# A helical minibinder for an Lrp/AsnC family regulator

The binder covered one face of a helix, the loop after it and the adjoining strand on an Lrp/AsnC family transcriptional regulator from Actinomycetes. On this surface, leucines lay among charged and polar side chains.

Target sequence: MAEAPRKLDQLDVLLIKALAENPRTGFLELSRVTGVSRATVQSRVQRLEASGVITGHGPNIDLPAAGYPVLAFVSLQIAQGDLAQIATELARIPDVLEAYGTTGASDVLCRVAATSHEGLQRTLLRINEIPAVVRSTSVMALSEVVAPRYLSLLEAVQRPRPTRVPKSSLDAPGNRSNDEREGRYSDT

Starting binder, 63 residues: MSEIERIIDEMIRKILKASTLVMEIMQEEGDPKIVRLLKRILRDLLDILDFLEEIRERVRRAQ

The two are predicted to dock like this:
Amino acid sequence: MAEAPRKLDQLDVLLIKALAENPRTGFLELSRVTGVSRATVQSRVQRLEASGVITGHGPNIDLPAAGYPVLAFVSLQIAQGDLAQIATELARIPDVLEAYGTTGASDVLCRVAATSHEGLQRTLLRINEIPAVVRSTSVMALSEVVAPRYLSLLEAVQRPRPTRVPKSSLDAPGNRSNDEREGRYSDT
Amino acid sequence: MSEIERIIDEMIRKILKASTLVMEIMQEEGDPKIVRLLKRILRDLLDILDFLEEIRERVRRAQ
């Protein structure tokens, strides 16, 4: 994508964090949190939107609370050359939340939600009826071990890494603030 | 719950059970001709399931 930002800077991540924590936060409040002018906030958010980094400002939804407590992952093996057809057919099934082409033994991995185990079985039947689907395997999600998230990734990129030789920094009696380019700088 | 609703629910359970068995057979089947026949069975099971769901809705509304 031409014109898209190559990397997010610290202000970008702060804005994304504030919007992720409270999607209804206005530019004035974002200005207060980040310490930059409202005009700067507006320009940066608009750039993040135009570049496609921010895809939307929707609510976060808890599917069990919305009436969809059953979650499954469905791996599909499809007939040769039918990826476009399968994408069309899967997009028509509302219970298919997302689907990805994958490497390995299967061709597509779907995330599926349902109101009940009966509803999941109905959705599995509909998926397996698709002509392009040769085989499917499903596993039930029993519990959420880590909730879906993106912010932890973006924040990890912002932290400078320390020197990877802690023992040498202990052996050096002098300044360890270092180091040399592999070293970290102090944050302030 | 009416007796008719109970019978419809049991029919739905049997259709879903049958479809699960067909899908399990498909997972192990390598012959494309047999897979195509199994998919025709799944189509019919899905059609029957749709009819039963519609009947269940009408029974609930009509009392």

The binder met the site with helices 1 and 2. Each round applied one or more substitutions to the incumbent, the best design up to that point. All structures and outcomes were computed rather than measured, so real binding may differ.

## Round 1: K39I

Binder Lys39, on helix 2, hydrogen-bonded to the backbone of target Asn128, Ile130 and Val133. For the K39I variant, predicted affinity declined sharply. No reliable pose emerged, probably because isoleucine's short hydrocarbon side chain could not donate hydrogen bonds to the carbonyls where the target helix ended.

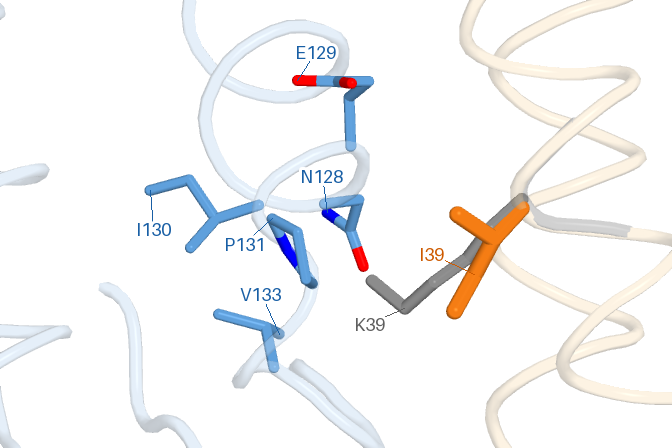
K39I laid onto the earlier design's pose, with the old side chain gray, the new one orange, and target residues including Asn128, Ile130 and Val133 blue. In every panel, a dashed line is a polar contact in that particular model; the text counts only contacts that most of the models share.

## Round 2: L16Y/S19W

On binder helix 1, Leu16 rested against target Glu118 and Gln121, and Ser19 against target Leu125. Modelled binding under L16Y/S19W was severely impaired. The binder could not be placed with confidence. The aromatic rings may have crowded the target helix, though neither was tested alone.

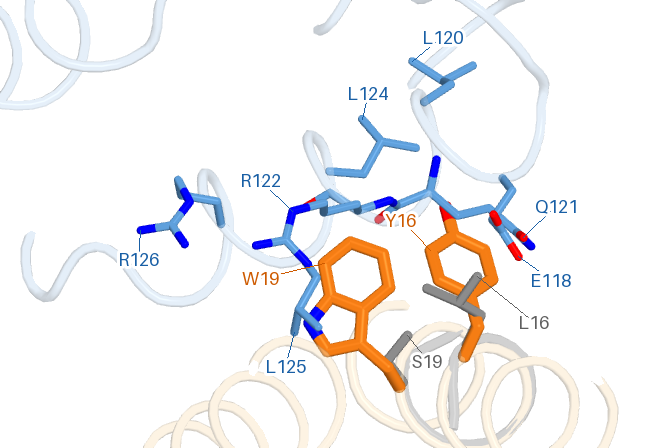
L16Y/S19W overlaid on the earlier pose, near target Glu118, Gln121 and Leu125.

## Round 3: E53L

Binder Glu53, on helix 2, only grazed target Arg122. The E53L binder was predicted to bind about as strongly as the incumbent and was not kept. Leu53 brushed target Glu118 and Arg122. Elsewhere, binder Gln27 gained packing against target Arg135, while binder Met23 lost it against target Leu124. Position 53 seemed too peripheral to matter much.

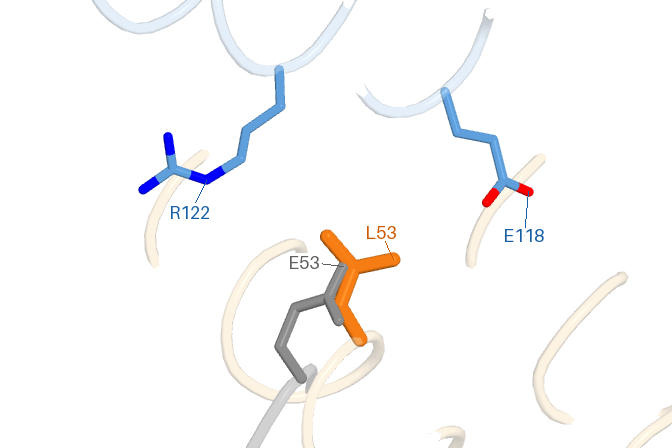
E53L beside target Glu118 and Arg122.

## Round 4: M23H/M26Y

On helix 1, binder Met23 lay against target Leu124, Leu125 and Asn128, while binder Met26 skimmed target Asn128, Val134 and Arg135. The M23H/M26Y form was expected to grip the target far less tightly. It had no dependable pose. A polar histidine may have suited the leucines poorly, or tyrosine may have been too bulky.

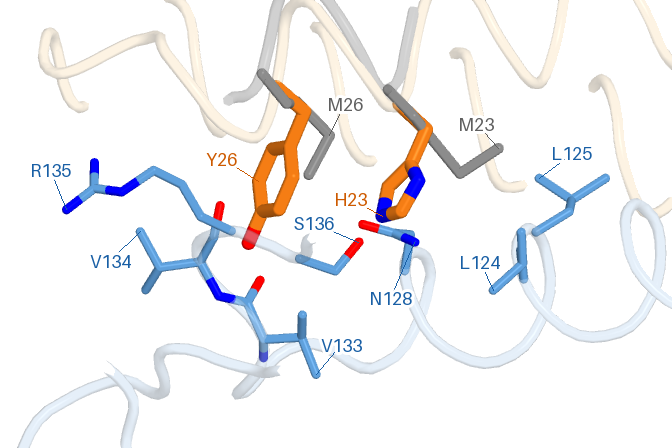
M23H/M26Y overlaid on the earlier pose, near target Leu124, Leu125, Asn128 and Arg135.

## Round 5: M23I

Binder Met23, which contacted target Leu124, Leu125 and Asn128, was now replaced alone. Set against the incumbent, the M23I variant was predicted to bind tighter, and it became the new incumbent.

Ile23 kept the packing against target Leu124 and Asn128, but not Leu125. Binder Leu16 reached target Arg122, binder Leu46 reached target Glu129, and the backbone of binder Met26 hydrogen-bonded to target Arg135. The salt bridge from binder Asp50 to target Arg122 was lost. A shorter, stiffer hydrophobic side chain may have let the helices settle more favorably.

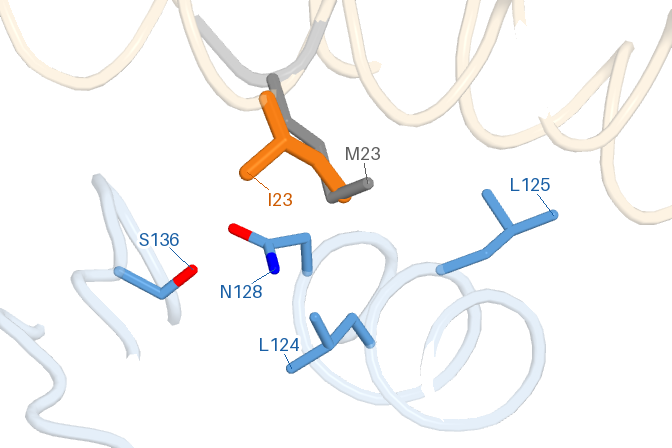
M23I with target Leu124, Leu125, Asn128 and Ser136.

## Round 6: I15V

Binder Ile15, on helix 1, had no lasting contact with the target. In silico, the I15V variant's affinity was on par with the incumbent, which stayed. Valine made no steady contact either, so losing a methyl group there probably mattered little.

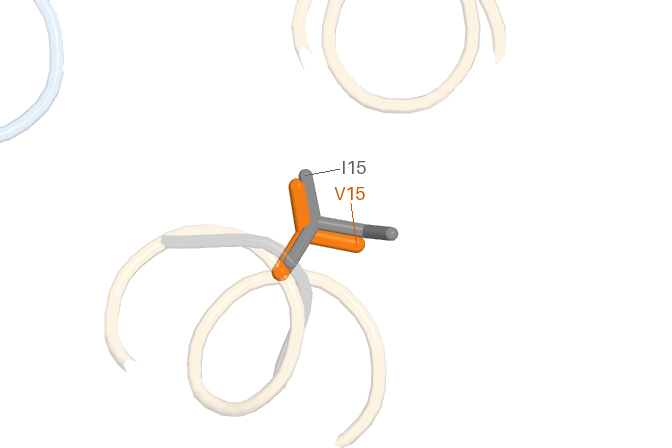
I15V, with no target residue near enough to draw.

## Round 7: G30A/R43E

Gly30, in a binder loop, lightly touched target Arg135. Binder Arg43, on helix 2, lay against target Glu129 and formed a salt bridge with it. For the G30A/R43E variant, computed affinity fell steeply. No trustworthy pose was found. Repulsion between the new glutamate and target Glu129 was a likely cause, although alanine could also have strained the loop.

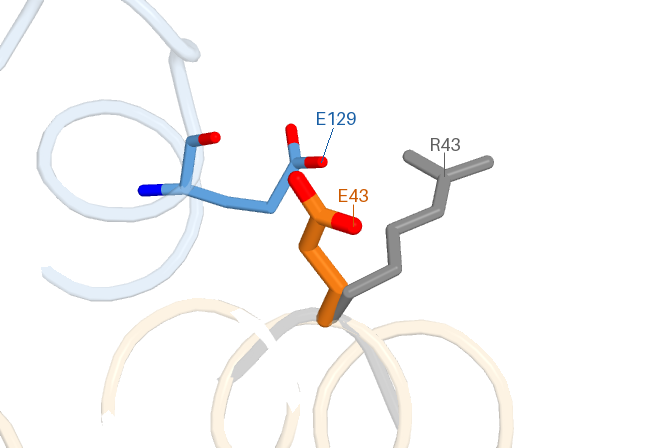
R43E overlaid on the earlier pose, beside target Glu129.

## Round 8: M26S

Binder Met26 hydrogen-bonded through its backbone to target Arg135. Predicted binding under M26S was impaired. Ser26 had no stable target contact. Binder Thr20 and Glu29 lost hydrogen bonds to target Gln121 and Arg135, respectively, and binder Ile23 came off target Leu124. Gains elsewhere, including the salt bridge from binder Asp50 to target Arg122, did not compensate. Methionine's bulk may have helped seat helix 1.

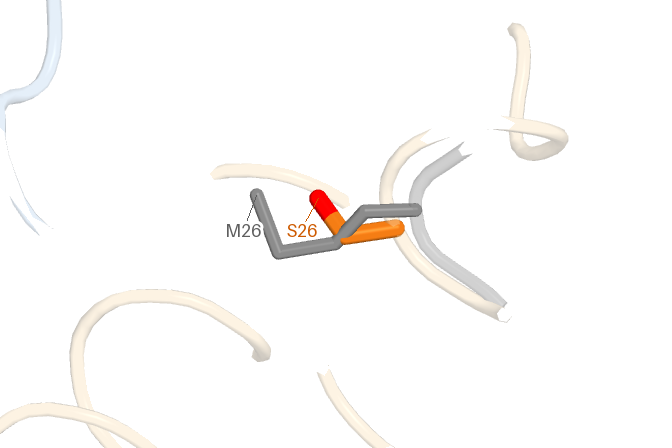
M26S, with the old binder laid onto the new pose and no target residue near enough to draw.

## Round 9: V35K

Binder Val35, on helix 2, made only glancing contact with target Val134. Compared with the incumbent, the V35K variant was predicted to bind far more weakly. Its placement was uncertain, and valine's marginal contact did not explain so large a loss in this design.

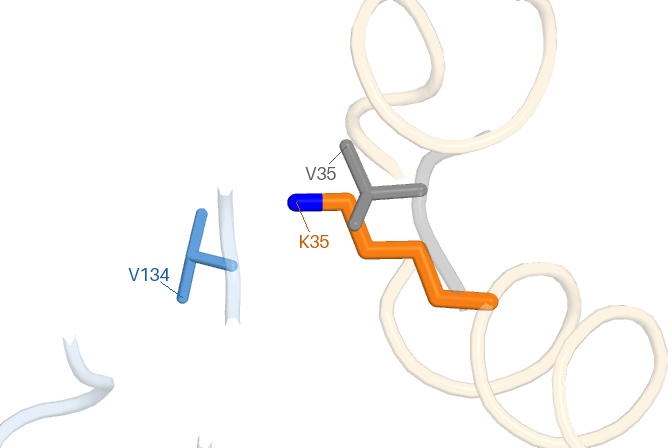
V35K beside target Val134.

## Round 10: I23M/I55L

Binder Ile23 sat against target Leu124 and Asn128, whereas binder Ile55, on helix 2, had no regular partner on the target. The I23M/I55L form was expected to grip less tightly. Met23 regained target Leu125, binder Met26 lost its backbone hydrogen bond to target Arg135, and binder Leu55 stayed off the interface. Given round 5, the return to methionine was the likelier cause.

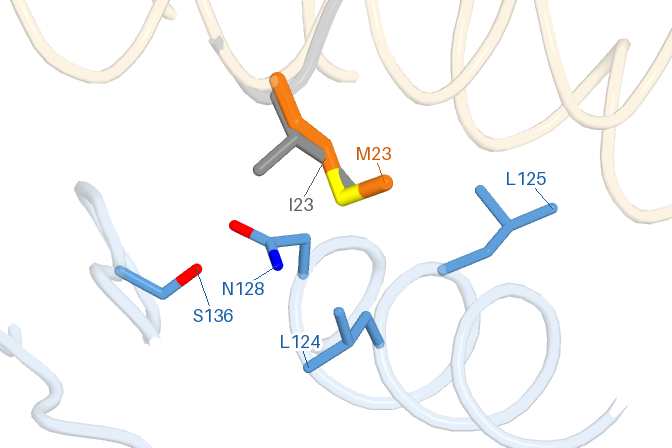
I23M with target Leu124, Leu125, Asn128 and Ser136.

## Round 11: R43V

Binder Arg43 engaged target Glu129 through packing and a salt bridge. Against the incumbent, the R43V variant was modelled as a much weaker binder. It yielded no convincing pose. Since valine added no negative charge, losing arginine's reach and positive charge was probably damaging in itself, and valine's low helix propensity may have contributed.

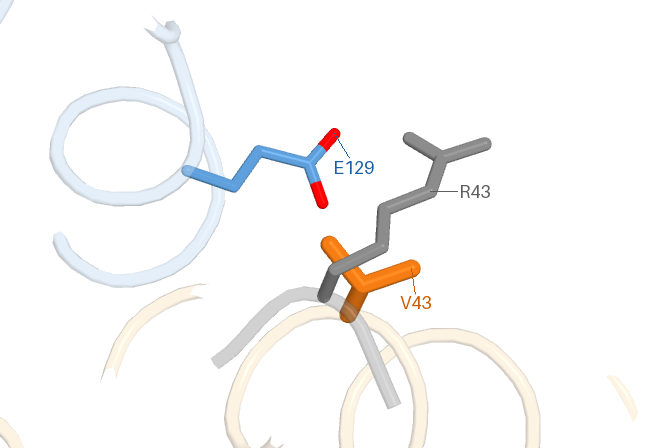
R43V beside target Glu129.

## Round 12: K39N/L45K

Binder Lys39 bonded to the backbone of target Asn128, Ile130 and Val133 and leaned on target Pro131. Further along helix 2, binder Leu45 just reached target Leu125. In silico, the K39N/L45K variant's affinity dropped far below the incumbent's. The pose was unresolved. Asparagine was probably too short to stand in for lysine, though a charge at position 45 could also have disturbed hydrophobic packing.

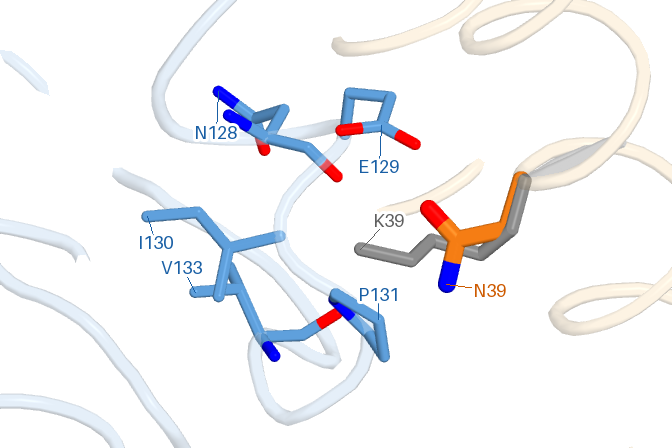
K39N overlaid on the earlier pose, near target Asn128, Ile130, Pro131 and Val133.

## Round 13: R13H/K39R

Binder Arg13, on helix 1, contacted target Glu118, and binder Lys39 held the target backbone around Pro131. For the R13H/K39R variant, predicted affinity declined greatly. No reliable contacts could be assigned. Arginine preserved the charge at position 39, so its broader tip may have fitted less well, but the loss of Arg13 could also have been responsible.

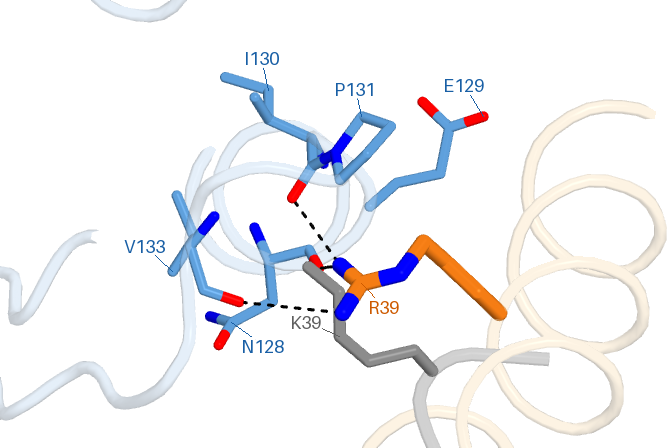
K39R with target Asn128, Ile130, Pro131 and Val133.

## Round 14: S19G/T20M

On helix 1, binder Ser19 touched target Leu125, and binder Thr20 hydrogen-bonded to target Gln121. Modelled binding under S19G/T20M was improved, and both substitutions were carried forward.

Met20 spread across target Gln121, Leu124 and Leu125, while Gly19 only grazed Leu125. Binder Ile23 gained target Leu125, binder Leu42 traded that leucine for target Glu129, and binder Gln27 packed against target Arg135. The backbones of binder Met26 and Glu29 lost their hydrogen bonds to that arginine. Fuller burial of the target leucines probably outweighed the lost bonds, with glycine perhaps making room, but neither substitution was isolated.

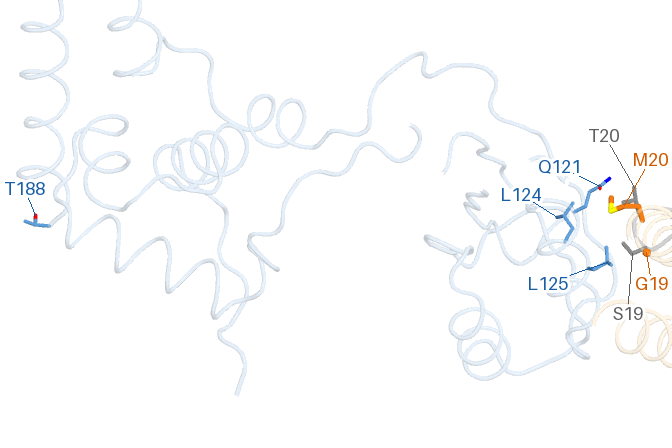
S19G/T20M with target Gln121, Leu124 and Leu125.

## Round 15: G30D

In this incumbent, binder Gly30 had no persistent target contact. The G30D binder was computed to bind about as strongly as the incumbent and was set aside. Asp30 formed a salt bridge with target Arg135. Such a pairing on a loop may have earned little, because water competes for exposed charges.

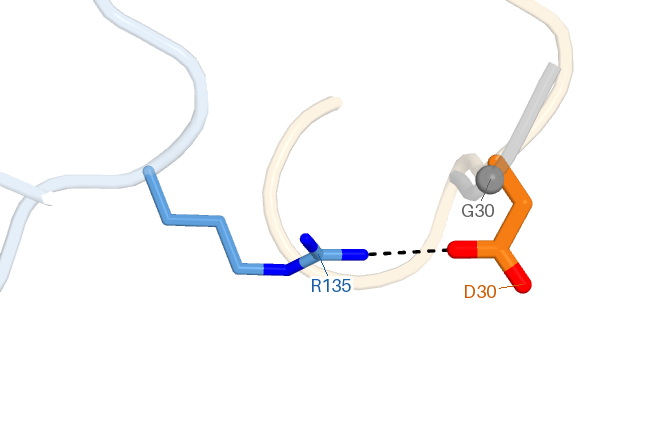
G30D beside target Arg135.

## Round 16: K39R/R43W

Besides bonding to the target backbone, binder Lys39 lay against target Glu129, Ile130 and Pro131. Binder Arg43 paired with target Glu129. The K39R/R43W form was predicted to grip much less tightly.

Arg39 kept the hydrogen bonds but no longer packed against target Ile130. Trp43 touched target Glu129 without a salt bridge, and binder Leu42 lost contact with that glutamate. The missing charge pair was a plausible cause, in line with round 11, although a poorer fit at position 39 could have added to it.

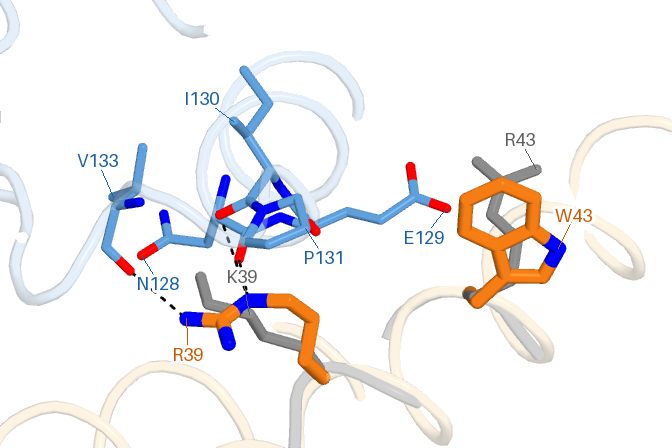
K39R/R43W with target Asn128, Glu129, Ile130, Pro131 and Val133.

## Round 17: Q27N/V35K

Binder Gln27, on helix 1, lay against target Arg135 and Ser136, hydrogen-bonding to the serine's backbone and, through its own backbone, to the arginine. Binder Val35 had no consistent target contact. Relative to the incumbent, the Q27N/V35K variant was predicted to bind tighter, and it took over.

Asn27 kept those hydrogen bonds and the packing against target Arg135, though not against Ser136. Lys35 bonded to the backbone of target Val134, and binder Glu28 gained a salt bridge with target Arg135. V35K alone had fared very poorly in round 9, so its effect apparently depended on context. The shorter Asn27, the intervening S19G/T20M, or both may have let lysine reach the strand.

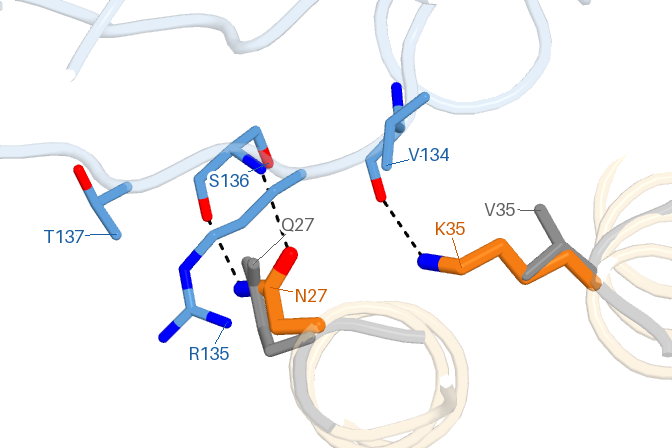
Q27N/V35K with target Val134, Arg135, Ser136 and Thr137.

## The resulting design and what the predictions favored

The best design carried S19G/T20M/M23I/Q27N/V35K. It had a confidently modelled interface and was predicted to bind far better than the starting binder.

Final sequence: MSEIERIIDEMIRKILKAGMLVIEIMNEEGDPKIKRLLKRILRDLLDILDFLEEIRERVRRAQ

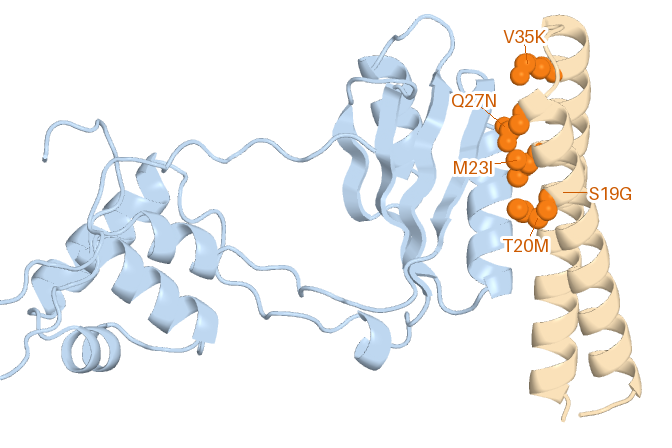
The whole final complex, with the target pale blue, the binder pale orange and side chains that differ from the start as orange spheres.

Along the target helix, the predictions favored nonaromatic hydrophobic side chains. Binder Met20, next to Gly19, joined Ile23 in covering target Leu124 and Leu125, with binder Leu16, Leu42, Leu46 and Leu49 packed around them.

Where that helix ended, they favored long, positively charged side chains: binder Lys39 for the backbone of target Asn128, Ile130 and Val133, and binder Arg43 for target Glu129. Every variant that replaced either fared far worse.

At the strand, they favored hydrogen-bond donors aimed at the target backbone, with binder Asn27 and Lys35 introduced together and binder Glu28 pairing with target Arg135. At the other end of the site, binder Asp50 and Glu53 paired with target Arg122, although earlier designs had tolerated the absence of those salt bridges. The substitutions tried at binder positions 15 and 53, and G30D, made little difference.

The predictions argued against replacing binder Lys39 or Arg43, shrinking Met26 to serine, placing aromatic pairs at positions 16 and 19 or 23 and 26, and introducing Lys35 without the other changes on helix 1.